The target is 7,8-dihydroneopterin aldolase from Lactobacillaceae, an enzyme of folate biosynthesis. The site is a mostly helical surface that mixes charged, polar and hydrophobic side chains, and the binder is a nanobody.

Target sequence: MMYYISLHNMRFHSHIGVLPEEKVVGQNIQIDLKVKVDADPTDDDLKSTVSYADFYPTIAKVIDNNQVDLVETLAQTVIAAIKNIDSRIMTVNVRIRKQGTPIDGVLDDVEIEMEH

Starting nanobody: EVQLVESGGGVVQPGGSLRLSCAASGFTDSYLFMSWVRQAPGKGPEWVSWIFIKNNGPFYADSVKGRFTISRDNSKNTLYLQMNSLRPEDTALYYCATDSPVTGRFDSSSQGTLVTVSS

Co-folded model of the target and the binder:
């Protein structure tokens, strides 16, 4: 059986970026996660489902342990870590939003979406 | 309460190998990760590798990919780091740590074992 587990608007403080001040001060980011699962929930048994309780702590660990320059690299690492939680995870979609991006214009944020 | 004891550090020549061990006691099923962290002289801590407890799935920092291998013996609650093709910049105090199942942050860490790579 194929179904989705989604975690919306998880908020973190990250030292991601290419600029020295970004690496020191850090910034707030927001992450959406959508995970496609091939599992058969049966008999109201927790082991028959993928445990989504592991998703948030896994992302937090990636962010705390990862000091990369690019949001795309962070997204790749998150996808790999989430896939490694349970073999029944088929596809991972992640969206990472970064506020205060130095773009000449008026906008709320820049979002990178990656799926694998 | 988890207690972590590491061993296996020492002095090796560039290109050499070492295997670190970290024995855990008081370990519970609620922990998600075990990690290796290193701290070079005069520098802050650097994440090296981690492993999921549930399935021993490994992750590596880019600086050690292809040279280091993390593994775990579930029957002994022992974490390993096989370090190959060692370089002088790998010289550091190496320690192991566990993460909180709620926050993913370090919960307990060992004292550390010194690895020195020099001729």
């Amino acid at each position: 059986m194929m179904y989705y587990i989604s975690l919306h608007n998880m908020r973190f403080h990250s030292h991601i970026g290419v600029l020295p001040e970004e690496k020191v001060v850090g910034q707030n980011i927001q992450i959406d996660l959508k995970v496609k699962v091939d599992a058969d929930p049966t008999d109201d048994d927790l082991k028959s489902t993928v445990s989504y309780a592991d998703f948030y702590p896994t992302i937090a660990k990636v962010i705390d342990n990862n000091q990369v320059d690019l949001v795309e690299t962070l997204a790749q690492t998150v996808i790999a870590a989430i896939k490694n939680i349970d073999s029944r995870i088929m596809t991972v979609n992640v969206r990472i939003r970064k506020q205060g991006t130095p773009i000449d214009g008026v906008l709320d944020d820049v979002e990178i979406e990656m799926e694998h | 309460e988890v207690q972590l004891v590491e061993s296996g550090g020492g002095v090796v020549q560039p290109g050499g190998s070492l295997r670190l061990s970290c024995a855990a006691s008081g370990f519970t099923d609620s922990y998600l990760f075990m990690s290796w962290v290193r701290q070079a002289p005069g520098k802050g801590p650097e994440w090296v590798s981690w492993i999921f407890i549930k399935n021993n799935g490994p992750f590596y920092a880019d600086s050690v990919k292809g040279r280091f291998t993390i593994s775990r013996d579930n029957s002994k609650n022992t974490l390993y780091l096989q370090m190959n093709s060692l370089r002088p910049e790998d010289t550091a105090l190496y320690y192991c740590a566990t993460d909180s199942p709620v926050t993913g942050r370090f919960d307990s860490s060992s004292q550390g074992t010194l690895v020195t790579v020099s001729s």

All structures and changes in binding described here come from computation, not measurement. Residues are numbered sequentially along each chain, without an antibody scheme. Each mutant is made from and compared with the baseline, the best design so far.

## Mutant 1: D29S/F52L/T103G

The nanobody's Phe52 rests on target Ile85, Thr103 grazes target Pro57 and Ala60, and Asp29 has no stable partner. The mutant is a poorer predicted binder and is dropped. It yields no reliable pose, and the three effects cannot be separated.

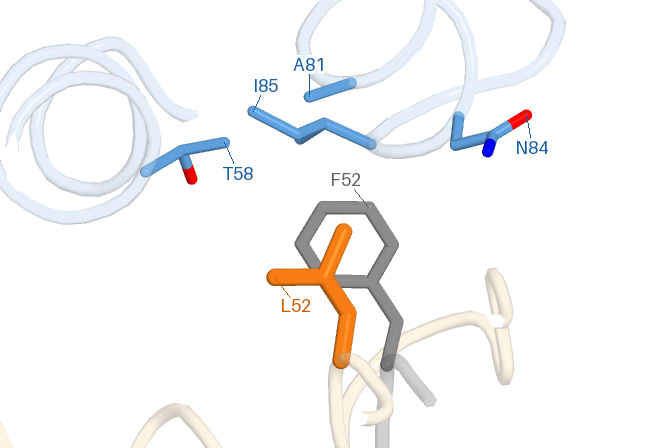
F52L near Thr58, Ala81, Asn84 and Ile85, with the old side chain gray, the new one orange and these target residues blue. Dashes in these pictures mark polar contacts in a single prediction; the text goes by what most predictions agree on, which may be fewer bonds.

## Mutant 2: F52Q

Glutamine replaces the ring that lies against target Ile85. Predicted affinity rises, and this becomes the baseline. Gln52 packs against target Ala81 and Asn84, hydrogen-bonding to Asn84 and the Ala81 backbone. Elsewhere, the backbone of binder Asp62 bonds to target Gln67, while Asp99 stops packing against target Lys61. The amide probably helps by satisfying polar groups that phenylalanine cannot.

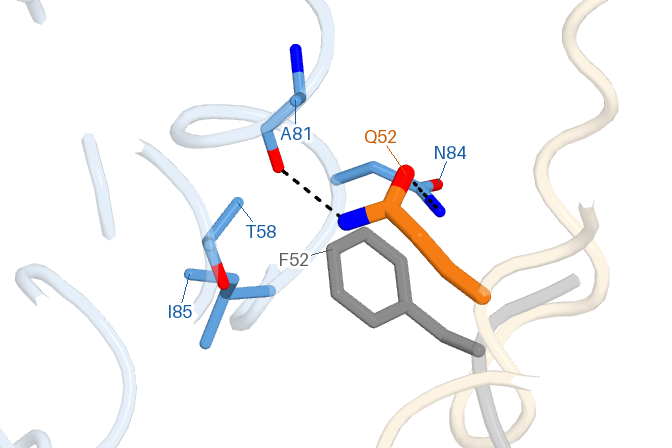
F52Q beside target Ala81, Asn84 and Ile85.

## Mutant 3: L32R/S35Y/R105G

Leu32 touches target Asp54 and Pro57, Ser35 hydrogen-bonds to target Lys61, and Arg105 has no lasting contact in this baseline. The combination is predicted to be severely damaging. No dependable complex emerges. Tyrosine may be too large for the serine's space, though the other replacements could also be responsible.

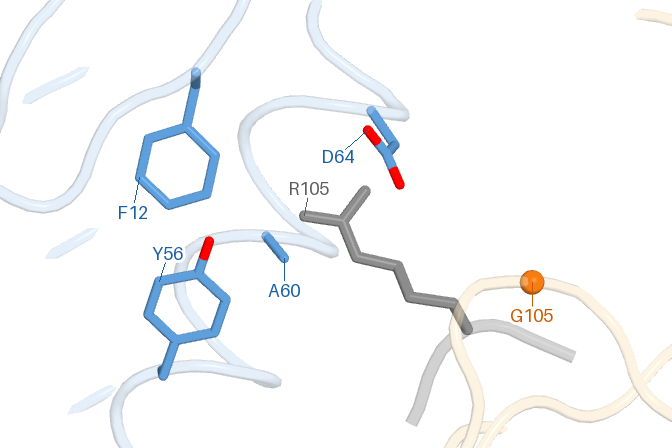
R105G overlaid on the baseline pose, near target Tyr56, Ala60 and Asp64.

## Mutant 4: F59M

Phe59 lies against target Thr77 and Ala81. With methionine in its place, predicted affinity falls steeply. The mutant cannot be placed with confidence, so no contacts explain the loss. This baseline may depend on the ring's rigid surface.

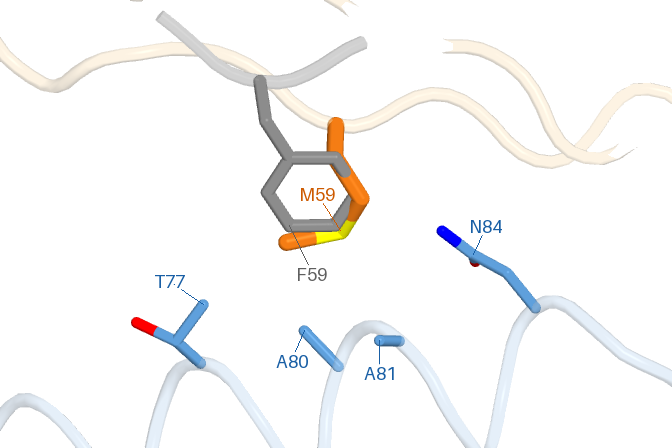
F59M beside target Thr77, Ala80 and Ala81.

## Mutant 5: F33V/S35T/N55R

Phe33 covers target Pro57, Thr58 and Lys61, while Ser35 bonds to that lysine and Asn55 to the backbone of target Asn84. Replacing all three is predicted to impair binding greatly. The binding geometry is uncertain. Losing the ring or the amide is a plausible cause, but neither is tested alone.

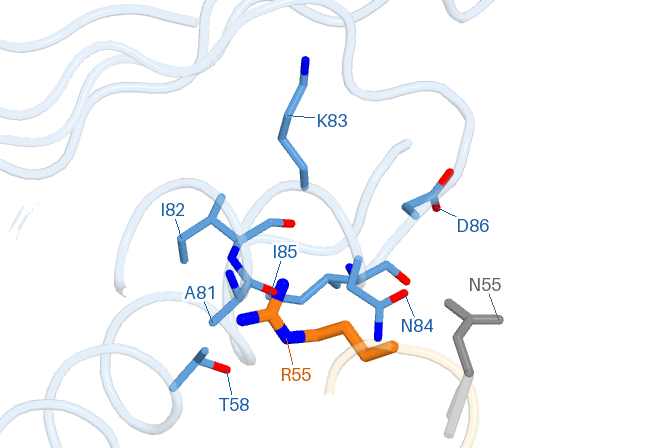
N55R overlaid on the baseline pose, near target Asn84, Ile85 and Asp86.

## Mutant 6: F33I/Q52L/R105D

These replacements remove Phe33 from target Pro57, Thr58 and Lys61, remove Gln52 from target Ala81 and Asn84, and reverse the charge of the unengaged Arg105. The result is a far poorer predicted binder, with no trustworthy pose. Leucine cannot make glutamine's side-chain hydrogen bonds, which may contribute.

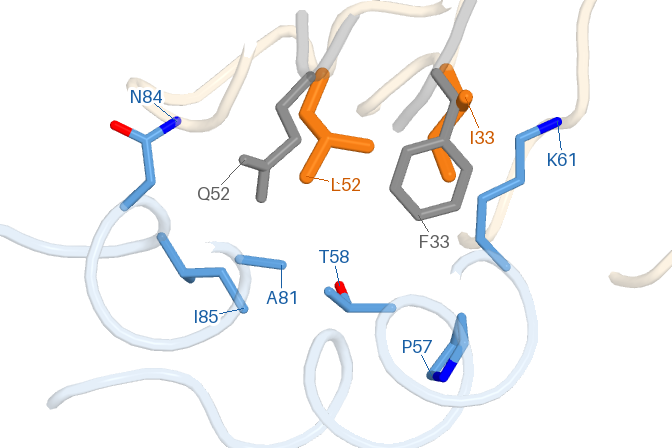
Q52L and F33I overlaid on the baseline pose, near target Pro57, Lys61, Ala81 and Asn84.

## Mutant 7: Q52Y/F59M/T103R

Gln52 bonds to target Ala81 and Asn84, Phe59 touches target Thr77 and Ala81, and Thr103 lacks a steady partner. The set is predicted to be advantageous, and all three replacements are carried forward.

Tyr52 packs against target Asp54 and Ile85 and hydrogen-bonds to the aspartate. Met59 lies over target Ala80 and Ala81, and Arg103 meets target Ala60 and forms a salt bridge with Asp64. Binder Trp50 trades target Val62 and Asn65 for Ala81, the Gly57 backbone bonds to target Asn84, and binder Asp62 releases target Gln67. No single replacement earns the credit, but F59M was damaging alone, so its effect seems to depend on its neighbours.

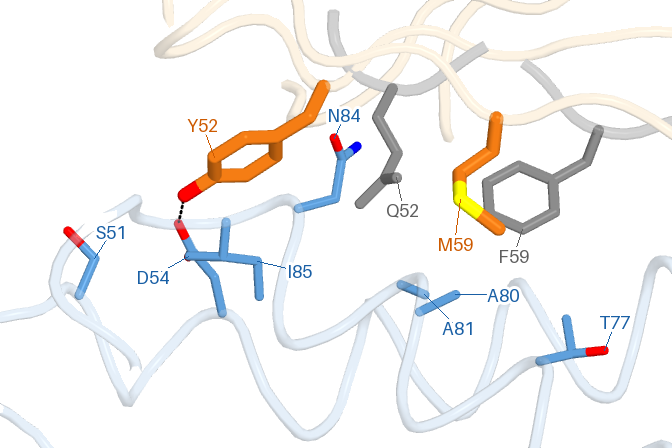
Q52Y and F59M beside target Asp54, Ala80, Ala81 and Ile85.

## Mutant 8: Y52L

Leucine alone now replaces the tyrosine that spans target Asp54 and Ile85. Predicted affinity falls sharply, and no reliable arrangement is found. Leucine is shorter and has no hydroxyl, so it probably cannot serve both the acid and the hydrophobic patch.

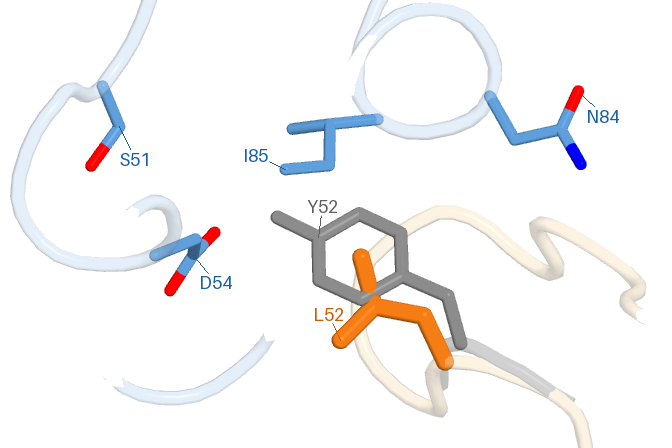
Y52L beside target Asp54, Asn84 and Ile85.

## Mutant 9: L32K/S35P/N55H

Leu32 rests on target Asp54 and Pro57, Ser35 bonds to target Lys61, and Asn55 bonds to the target backbone at Asn84 and Ile85. This mutant is a much poorer predicted binder. Its pose is unresolved. Proline removes a hydroxyl and may distort the nanobody's strand, but any of the three could matter.

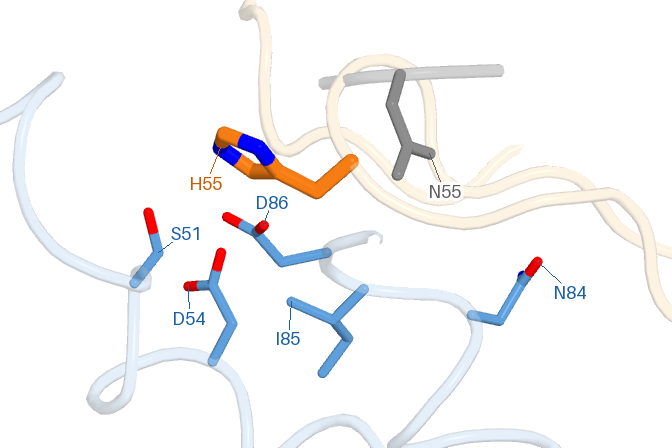
N55H overlaid on the baseline pose, near target Asp54, Asn84 and Ile85.

## Mutant 10: S35T/V102G

Ser35 holds target Lys61 by a hydrogen bond, whereas Val102 makes no consistent contact. The pair is predicted to improve binding and enters the baseline. Thr35 keeps the bond, Gly102 just brushes target Pro57, and binder Trp47 gains packing and hydrogen bonds with target Gln67. That indirect gain may explain the result, although which replacement brings it about is unknown.

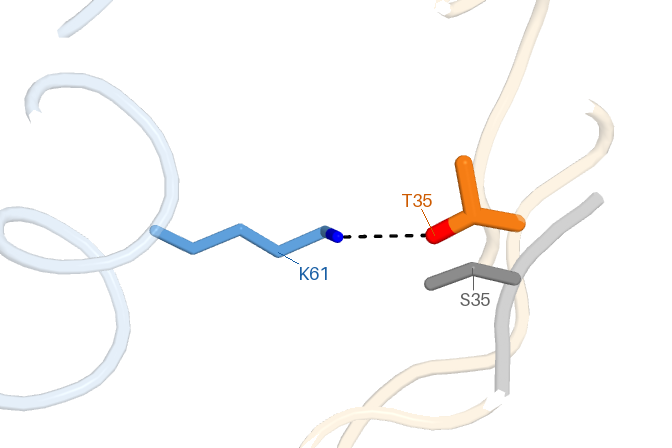
S35T beside target Lys61.

## Mutant 11: Y52I

Isoleucine takes the place of Tyr52, the partner of target Asp54 and Ile85. The replacement is predicted to be highly damaging. Ile52 packs against target Asn84 and Ile85, but it does not engage Asp54, and binder Leu32 loses that residue too. The backbone bonds of binder Trp47 and Gly57 disappear, while Pro58 gains one to target Asn84. As with leucine, aliphatic packing appears insufficient here.

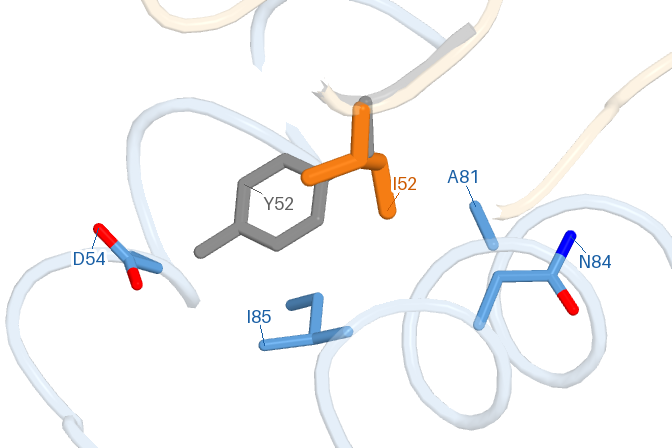
Y52I beside target Asp54, Asn84 and Ile85.

## Mutant 12: T35D

Thr35, hydrogen-bonded to target Lys61, becomes an acid. Predicted affinity falls. Asp35 does form a salt bridge with the lysine, and the Pro58 backbone bonds to target Asn84, but binder Trp47 loses its hold on target Gln67. The new ion pair probably fails to repay that loss and the cost of stripping water from a carboxylate.

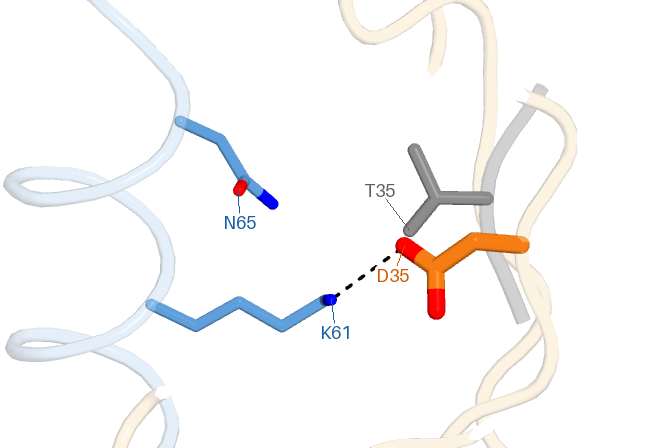
T35D beside target Lys61 and Asn65.

## Mutant 13: G57L

Gly57 bonds through its backbone to target Asn84. Leucine here is predicted to impair binding. It packs against Asn84 instead, binder Pro58 takes over the backbone bond, and Pro101 meets target Ala60 and Lys61. Glycine may allow a backbone geometry worth more than these added contacts.

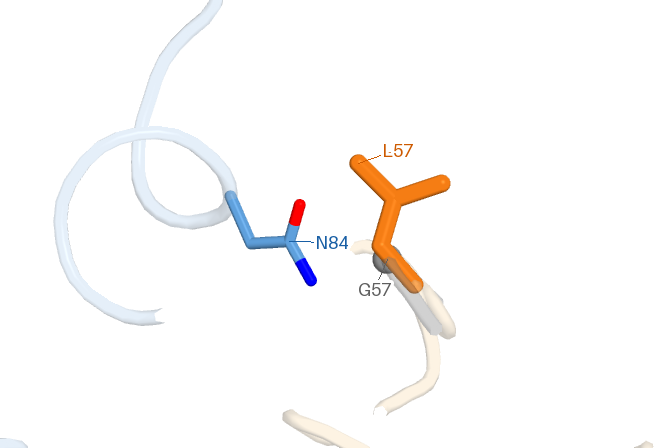
G57L beside target Asn84.

## Mutant 14: M59F/G102I/R103T

Met59 covers target Ala80 and Ala81, Gly102 skims target Pro57, and Arg103 no longer has a steady contact. The mutant is a poorer predicted binder. Phe59 sits on target Thr77 and Ala80, while Ile102 and Thr103 only graze the surface around target Ala60. These modest differences do not identify a cause.

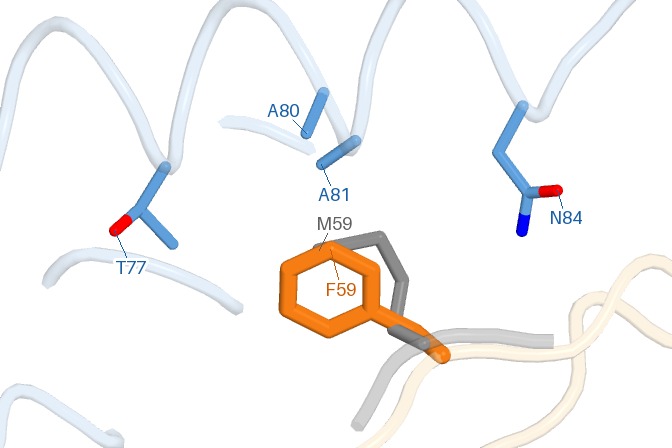
M59F beside target Thr77, Ala80 and Ala81.

## Mutant 15: S30K

Ser30 has no regular partner on the target. Lysine is predicted to be tolerated, leaving binding about the same, and the baseline keeps serine. Lys30 is equally unengaged, which probably explains why its charge matters little.

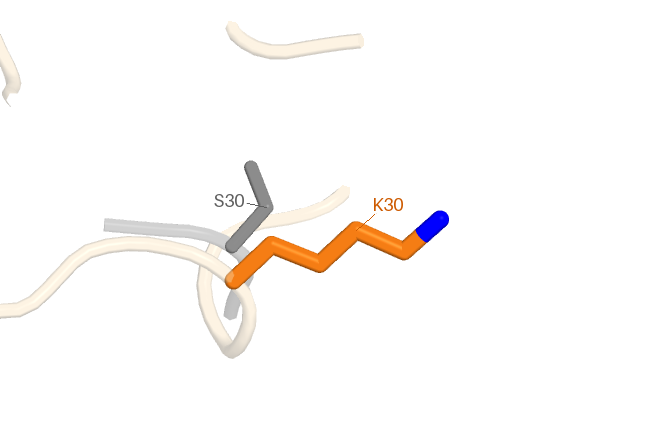
S30K, with no target residue close enough to be drawn.

## Mutant 16: L32N/F33A

Leu32 contacts target Asp54 and Pro57, and Phe33 contacts target Thr58 and Lys61. Replacing both makes predicted affinity fall heavily. No credible pose remains, perhaps because too much nonpolar surface is withdrawn from this helix.

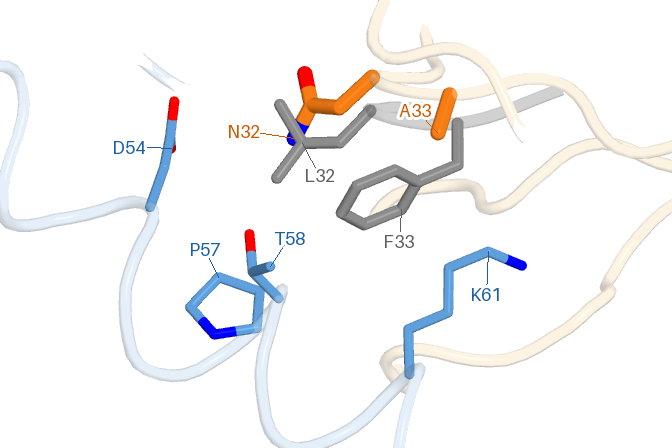
L32N and F33A overlaid on the baseline pose, near target Asp54, Pro57, Thr58 and Lys61.

## Mutant 17: P58Y

Pro58 makes only glancing contact with target Asn84. Tyrosine is predicted to impair binding severely. It packs against Asn84 and hydrogen-bonds to it, but the nanobody shifts. Binder Tyr52, Asn55 and Pro101 gain contacts, while Leu32 leaves target Asp54, Phe33 leaves target Thr58, and Trp47 loses its backbone bond to target Gln67. The local gain seems to come at the expense of the wider fit.

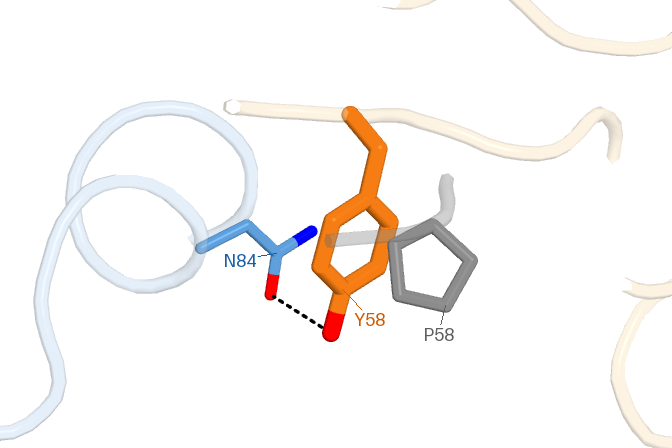
P58Y beside target Asn84.

## The resulting interface

The best design is mutant 10, a far better predicted binder than the start, with a confidently modelled interface. It carries S35T/F52Y/F59M/V102G/T103R.

Final nanobody: EVQLVESGGGVVQPGGSLRLSCAASGFTDSYLFMTWVRQAPGKGPEWVSWIYIKNNGPMYADSVKGRFTISRDNSKNTLYLQMNSLRPEDTALYYCATDSPGRGRFDSSSQGTLVTVSS

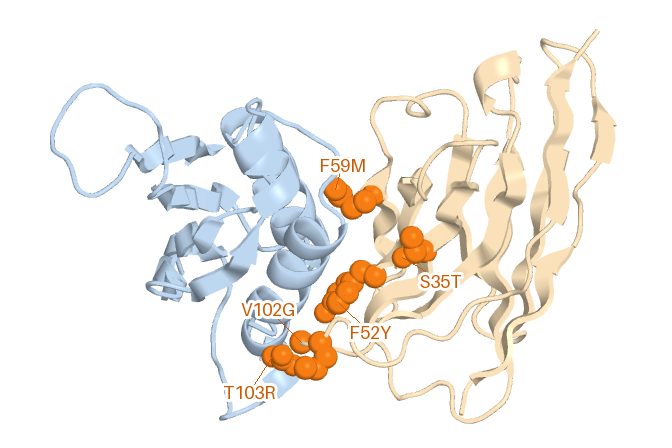
The final complex, with the target pale blue, the binder pale orange and side chains that differ from the start as orange spheres.

The predictions favor a side chain at binder position 52 that both packs and hydrogen-bonds: glutamine serves, and the final tyrosine links target Asp54 to Ile85. Binder Lys54 pairs with the same aspartate, while hydrophobic Leu32 and Phe33 cover the helix running on to target Lys61. That lysine is met by the binder's Trp50, Asp99 and a small hydroxyl-bearing residue at 35. Asn55 and Gly57 supply hydrogen bonds around target Asn84, and Trp47 holds target Gln67. Methionine at 59 suits target Ala80 and Ala81, though it is favored only in the company of Tyr52 and Arg103.

The predictions disfavor branched aliphatic residues at 52, aspartate at 35, bulky replacements for Gly57 or Pro58, and the joint loss of hydrophobic bulk at 32 and 33. They tend to reward a new contact only when the surrounding interface still fits.